Scientist: How does a small helical binder grip a surface where aromatic rings and leucines lie beside long, positively charged side chains? That is the problem posed by this transcriptional regulator with an XRE-family HTH domain, from Mucilaginibacter sp. SG538B.

The target sequence is: MGARKKAKPVTETEKEYFKRMGARLKFYRLLRGYTNYEAFANEFDFPRSTYGKYERGANITLLTLNRILKALEVEYDEFHSGLNSDSSD

The starting minibinder is: SEEIEERTLRKLKELAKRTDNDEDILTAIEVFFEMFGYDAMSEKFAEELSKHLSPEGQEKLKAILKEYKAKAEAERAAEAAQ

Modelled complex:
Amino acid sequence: MGARKKAKPVTETEKEYFKRMGARLKFYRLLRGYTNYEAFANEFDFPRSTYGKYERGANITLLTLNRILKALEVEYDEFHSGLNSDSSD
Amino acid sequence: SEEIEERTLRKLKELAKRTDNDEDILTAIEVFFEMFGYDAMSEKFAEELSKHLSPEGQEKLKAILKEYKAKAEAERAAEAAQ
């Protein structure tokens, strides 16, 4: 069938964005009352080690992100507010 | 908005009461400032949160406050220069 196209490497700026996204996930988990990420992942049926990697900045699909945000009870636009270092600008 | 900001501050205070982990509190404060800006948390509220930190955590908080204050001042200066 088709050969898979080789993906471009993740840049340092993109890695930093995923780290900020992961910190934001941790923020909302903590505020929801789950001080243990494994307990959160287990309760909402996310694989524990995989969920932990997302909080540490692993790349995450849009589908998976939406499922996590539903579990966190956070709206998509609230989650992304200020994530790209706007500015005050 | 302000309702979300105020609700978030209440939750941050509750987090600080229920965790012994400085890094959880410090991460939450950094994200709060990223979302709402330095001026959204009063100095008195930050001092209250600081009481839940170890001495090492309190020093890290001082560095965070200095960093975000400097960012806010730089942003205001850039706007004034337009």
């Amino acid at each position: 069938m088709g050969a898979r196209k080789k993906a471009k490497p993740v840049t340092e700026t993109e890695k930093e964005y995923f780290k900020r996204m992961g910190a934001r996930l941790k923020f909302y988990r903590l505020l929801r009352g789950y001080t243990n990420y494994e307990a959160f992942a287990n309760e909402f049926d996310f694989p524990r080690s995989t969920y932990g990697k997302y909080e540490r900045g692993a790349n995450i699909t849009l589908l998976t992100l939406n499922r996590i945000l539903k579990a966190l009870e956070v709206e998509y636009d609230e989650f992304h507010s200020g994530l790209n270092s706007d500015s005050s600008d | 908005s302000e309702e979300i900001e105020e609700r978030t501050l209440r939750k941050l205070k509750e987090l600080a009461k229920r965790t012994d982990n400085d890094e959880d509190i410090l991460t939450a404060i950094e994200v709060f400032f990223e979302m709402f800006g330095y001026d959204a948390m009063s100095e008195k509220f930050a001092e209250e949160l600081s009481k839940h930190l170890s001495p090492e955590g309190q020093e890290k908080l001082k560095a965070i406050l200095k960093e975000y204050k400097a960012k806010a001042e730089a942003e205001r200066a850039a706007e004034a220069a337009q």

Colleague: Every structure and outcome here is a computational prediction, and none comes from an assay. At the start, the binder's first helix meets target Leu30 and Leu31. Its second helix lays Ala28, Val31 and Met35 against target Phe27, while binder Asp24 pairs with target Lys26 and binder Glu34 with target Arg20 and Arg24.

Scientist: What does phenylalanine in place of binder Asp24 do?

Colleague: Computed binding goes down. The ring keeps the contact with target Leu30 and reaches Thr35, but cannot pair with Lys26. Binder Ile4 and Arg7 gain target Glu78, while binder Glu34 loses its salt bridges and Arg18 its hydrogen bond to the target backbone. The cost may be spread across those losses. The starting design remains the baseline.

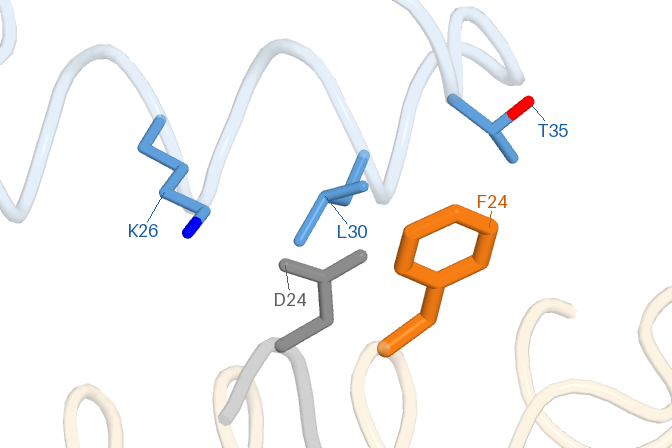
Phenylalanine in place of binder Asp24, with the old side chain gray, the new one orange, and target Lys26, Leu30 and Thr35 blue. The close-ups each come from a single predicted structure, whose polar contacts are dashed; the text counts only contacts that most of the models share.

Scientist: And histidine in place of Glu75, in the binder's fourth helix?

Colleague: Predicted affinity is essentially unchanged. Glutamate grazes Ser88 in the target's tail, and histidine grazes Ser87. Binder Met35 loses contact with target Tyr28 at no evident cost. The baseline stays.

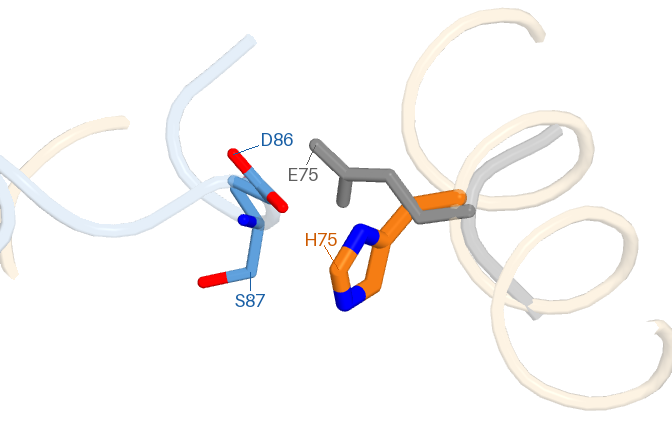
Histidine in place of binder Glu75 beside target Asp86 and Ser87, with the old binder laid onto the new pose.

Scientist: What about glutamate in place of binder Thr27, together with lysine in place of Glu75?

Colleague: The predicted effect is positive. In the second helix, threonine only brushes target Ala23 and Lys26, whereas glutamate forms a salt bridge with Lys26. Lys75 rests against target Asp86, a plausible charge match. Binder Ile4 and Arg7 gain target Glu78, though binder Glu34 loses its arginine partners. Neither mutation can be credited alone, and both enter the baseline.

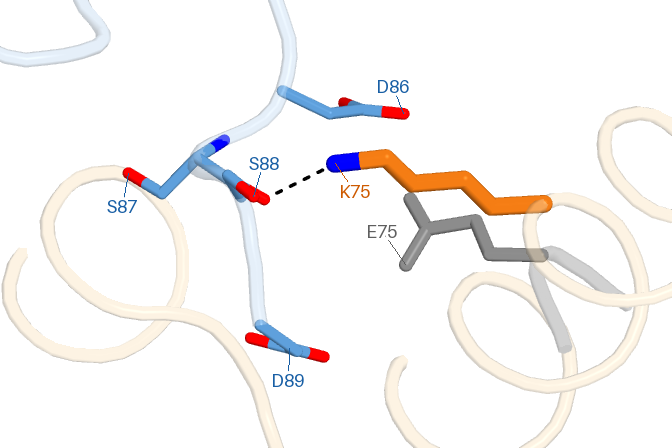
Lysine in place of binder Glu75, with target Asp86, Ser87, Ser88 and Asp89.

Scientist: Suppose the binder takes aspartate in place of Glu34.

Colleague: Computed binding goes up sharply. In this baseline the glutamate merely skims target Arg24, Gly82 and Ser87. Aspartate forms salt bridges with Arg20 and Arg24, and binder Met35 gains target Ser81. The charge is the same, so the shorter, less flexible side chain probably holds it in a better spot. Asp34 is carried forward.

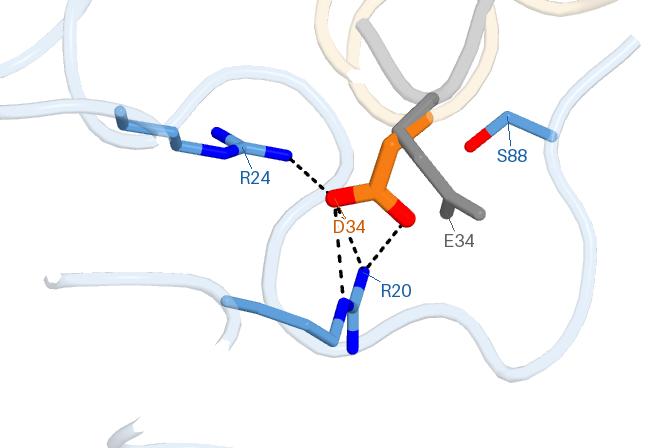
Aspartate in place of binder Glu34, with target Arg20, Arg24 and Ser88.

Scientist: Next door, how does tryptophan in place of binder Phe33 fare?

Colleague: It is level with the baseline by the score. Phenylalanine hardly reaches target Ser88, and tryptophan finds no lasting partner. A backbone hydrogen bond appears between binder Asp34 and target Arg24 without apparent benefit. Phe33 stays.

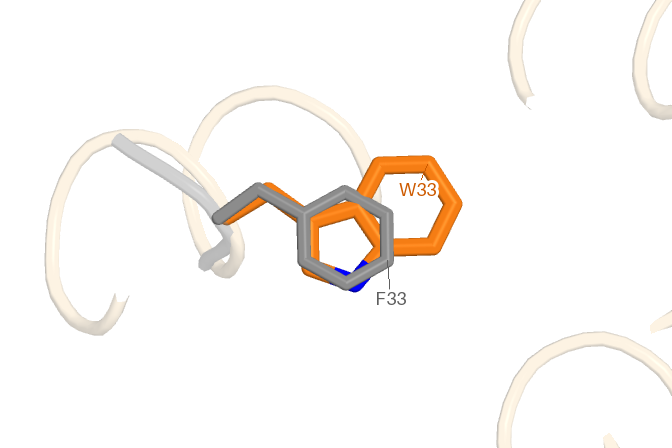
Tryptophan in place of binder Phe33, with no target residue close enough to draw.

Scientist: Take serine in place of binder Glu27, plus phenylalanine in place of Met35.

Colleague: That pair is predicted to destabilize the complex greatly. Serine gives up the salt bridge to target Lys26. The rigid ring keeps methionine's contacts with target Arg24, Phe27 and Tyr28 but misses Ser81. Binder Ile4 also leaves target Glu78, and binder Arg18 releases the backbone of target Leu31. The blame cannot be divided, and neither mutation is kept.

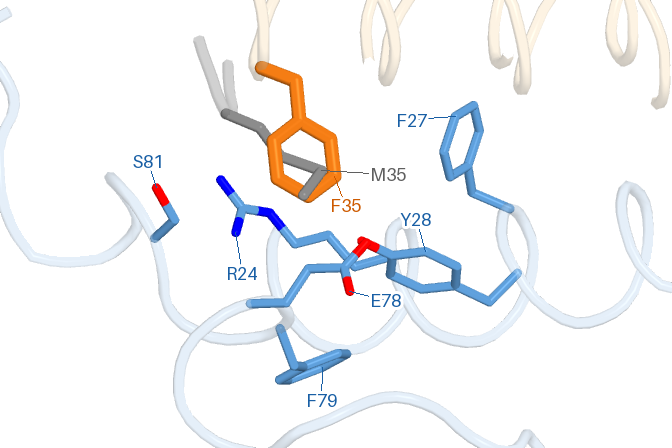
Phenylalanine in place of binder Met35, with nearby target residues including Arg24, Phe27, Tyr28 and Ser81.

Scientist: In the binder's first helix, what happens with aspartate in place of Leu12?

Colleague: Computed binding goes down steeply. Leucine lightly touches target Phe27 and Leu31, while aspartate makes no stable contact and the binder adopts a different pose. A charge in these oily surroundings would be costly to strip of water and might disturb the binder's own core.

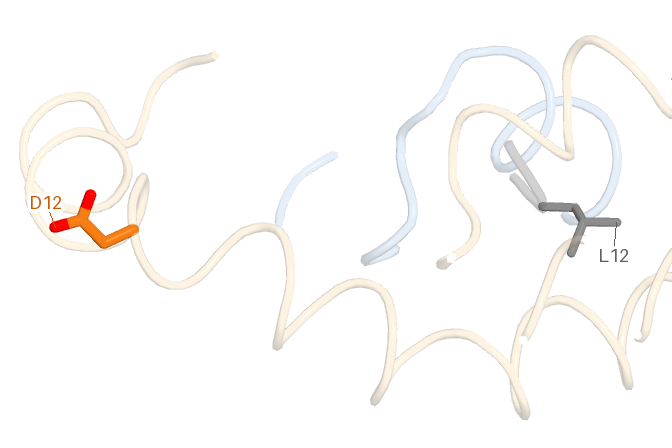
Aspartate in place of binder Leu12, with the old binder laid onto the new pose and no target residue near enough to draw.

Scientist: And the opposite charge, arginine in place of Leu12?

Colleague: This is expected to reduce affinity severely. No reliable arrangement of the complex emerges, so there are no new contacts to read. The two results suggest that this position needs a nonpolar side chain. Leu12 stays.

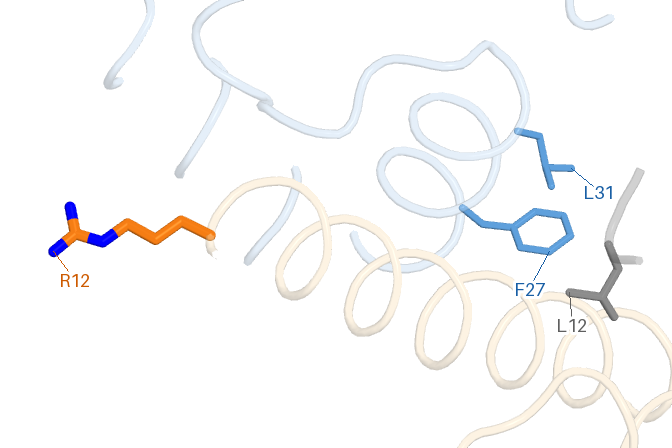
Arginine in place of binder Leu12, laid onto the baseline pose beside target Phe27 and Leu31.

Scientist: What of isoleucine in place of Tyr38, in a binder loop?

Colleague: The predicted effect is neutral. Neither side chain holds a persistent contact with the target, so there is little to gain or lose. The baseline stands.

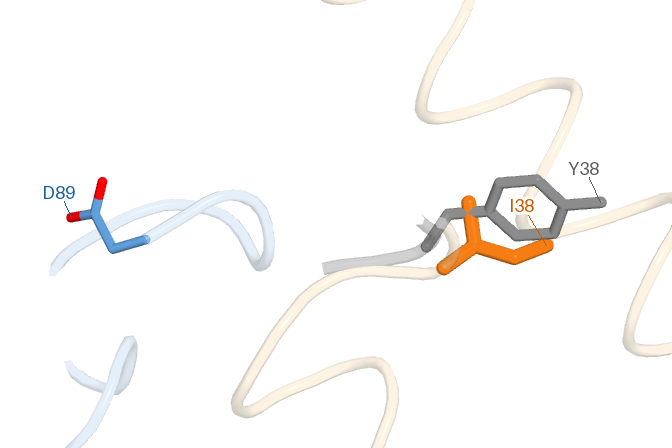
Isoleucine in place of binder Tyr38, with target Asp89.

Scientist: How does a candidate with lysine in place of binder Asp34 compare?

Colleague: It is far inferior by the score. The salt bridges to target Arg20 and Arg24 vanish, and the residue instead meets the tail, through backbone hydrogen bonding with Ser87 and contact with Ser88. Binder Arg18, Val31 and Met35 each lose a contact too. The arginines presumably repel the lysine, and Asp34 is retained.

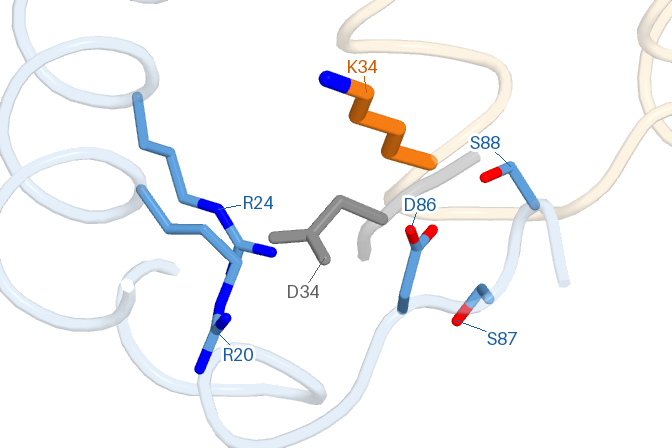
Lysine in place of binder Asp34, with target Arg20, Arg24, Asp86, Ser87 and Ser88.

Scientist: What does isoleucine in place of binder Leu12 give?

Colleague: Computed binding holds steady. Isoleucine sits more firmly against target Phe27, while binder Arg18 loses its bond to the target Leu31 backbone and binder Asp24 its salt bridge. That fits a need for nonpolar character with some freedom of shape. The baseline keeps leucine.

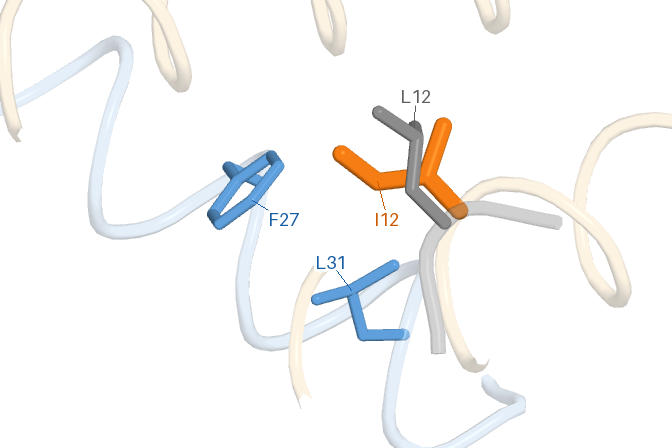
Isoleucine in place of binder Leu12, with target Phe27 and Leu31.

Scientist: And lysine in place of binder Asp24?

Colleague: Predicted affinity scarcely moves. The salt bridge to target Lys26 goes, the Leu30 contact remains, and binder Phe36 gains target Ser81. Binder Glu27, absent when phenylalanine sat here, may now satisfy Lys26 and make this acid dispensable. Asp24 stays nonetheless.

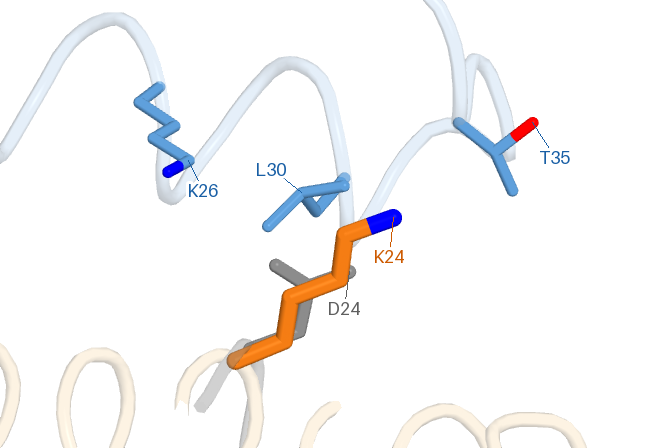
Lysine in place of binder Asp24, with target Lys26, Leu30 and Thr35.

Scientist: Midway along the binder's second helix, what about methionine in place of Val31?

Colleague: The predicted effect is strongly negative. Valine nestles among target Ala23, Arg24 and Phe27. Methionine trades Arg24 for Lys26, and the pose shifts. Binder Asp24 slides from target Lys26 and Leu30 to Thr35, and binder Arg18 loses the Leu30 backbone, although binder Lys11 gains a salt bridge with target Glu78. The space seems too tight for a longer side chain, so valine remains.

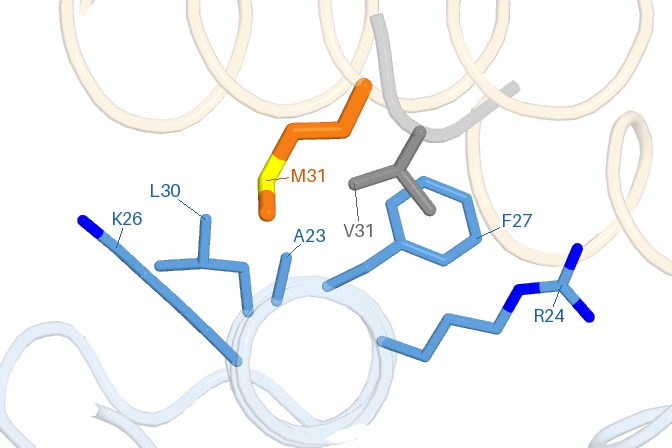
Methionine in place of binder Val31, with target Ala23, Arg24, Lys26, Phe27 and Leu30.

Scientist: How about leucine in place of Thr8, in the binder's first helix?

Colleague: That is expected to enhance affinity. Threonine contacts only target Phe27, while leucine reaches Tyr28 as well, and binder Phe36 picks up target Ser81. Replacing a small polar side chain with a larger hydrocarbon probably covers the aromatic patch better. Leu8 joins the baseline.

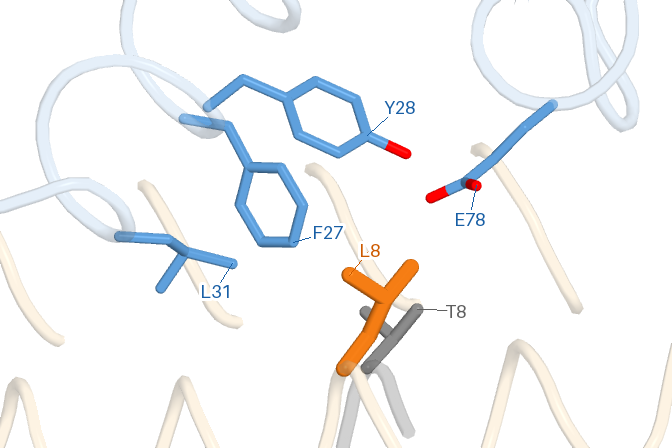
Leucine in place of binder Thr8, with target Phe27, Tyr28, Leu31 and Glu78.

Scientist: Then tryptophan in place of binder Leu8, with glutamine in place of Met35?

Colleague: Computed binding goes down a long way, and no trustworthy pose emerges. In the baseline both residues lie against target Tyr28. Tryptophan might crowd that patch, or glutamine might be too polar for it, but this candidate cannot separate the two. Neither is adopted.

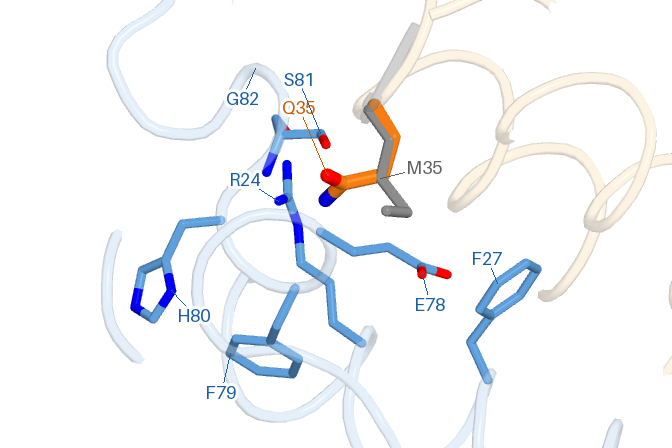
Glutamine in place of binder Met35, laid onto the baseline pose near target Arg24, Phe27, Phe79 and Ser81.

Scientist: And asparagine in place of binder Met35, on its own?

Colleague: It is predicted to destabilize the complex substantially. Methionine spans target Arg24, Tyr28 and Ser81. Asparagine instead hydrogen-bonds to the backbone of Ala23 and Arg24, and the pose moves. Binder Glu27 settles closer against target Lys26, but binder Asp24 loses target Lys26 and Leu30, and Val31 loses target Arg24. New hydrogen bonds apparently cannot replace methionine's flexible, nonpolar reach, so Met35 stays.

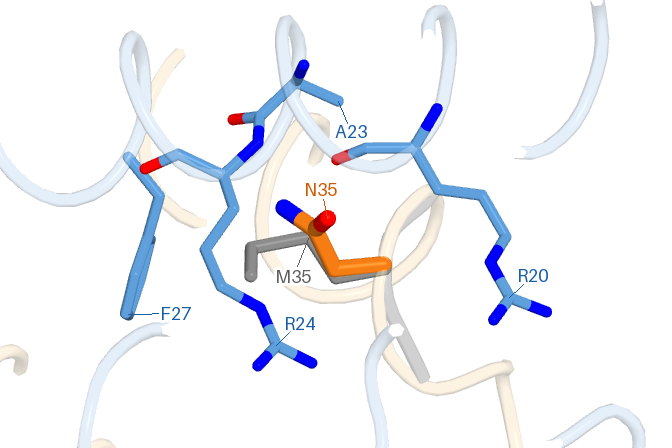
Asparagine in place of binder Met35 near target Arg20, Ala23, Arg24 and Phe27, with the old binder laid onto the new pose.

Scientist: What follows from tryptophan in place of binder Ala28 and glycine in place of Phe32?

Colleague: The candidate is much inferior by the score and has no dependable pose. Both positions in the second helix face target Phe27, alanine closely and phenylalanine glancingly. Tryptophan could collide with that ring, and glycine could weaken the helix, but either explanation is conjecture. The baseline is unchanged.

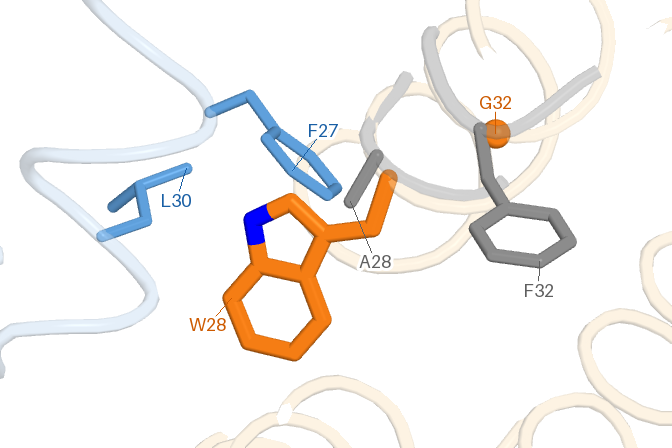
Tryptophan in place of binder Ala28 and glycine in place of Phe32, laid onto the baseline pose with target Phe27 and Leu30.

Scientist: And glutamate in place of binder Asp34?

Colleague: The predicted effect is negative. The salt bridges with target Arg20 and Arg24 fade to faint contacts. Binder Met35 loses target Tyr28 and Ser81, and binder Arg18 the target Leu31 backbone. Glutamate can reach those arginines, as in the starting design, but aspartate seems to hold them more reliably and is kept.

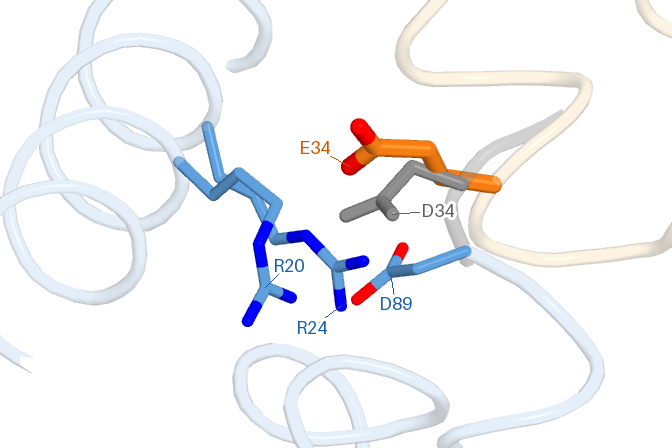
Glutamate in place of binder Asp34, with target Arg20, Arg24 and Asp89.

Scientist: Which design comes out best overall?

Colleague: The one carrying Leu8, Glu27, Asp34 and Lys75. Its computed binding is far above that of the start, and its interface is predicted with confidence.

Its sequence is: SEEIEERLLRKLKELAKRTDNDEDILEAIEVFFDMFGYDAMSEKFAEELSKHLSPEGQEKLKAILKEYKAKAEAKRAAEAAQ

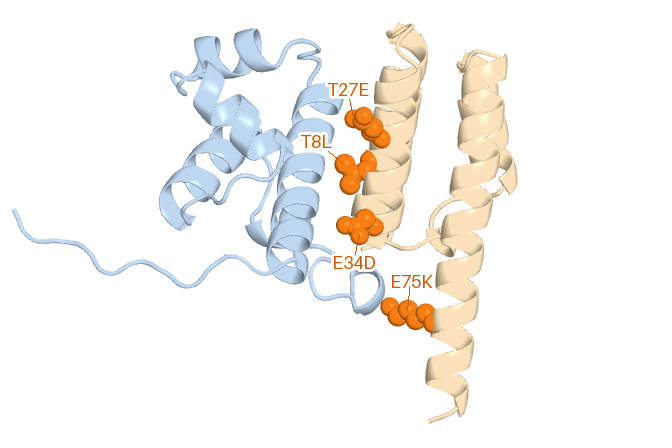
The final complex, with the target pale blue, the binder pale orange, and side chains that differ from the start as orange spheres.

Scientist: So what does this target want from a binder?

Colleague: The predictions favor a closely fitted nonpolar center over target Phe27 and Tyr28. On the binder, that means leucine at 8, leucine or isoleucine at 12, compact valine at 31 and flexible methionine at 35, with Ala28 also against Phe27. Around it they favor a short acid at binder position 34 for target Arg20 and Arg24, and probably an acid at 27 for target Lys26.

At the edges of the modelled interface, binder Lys11, Leu15 and Arg18 hold the target's Leu30 and Leu31 region, while Ile4 and Arg7 meet target Glu78. Binder positions 33 and 38 tolerate the substitutions seen here. The predictions argue against charge at 12, positive charge at 34, a longer side chain at 31 and a short polar one at 35.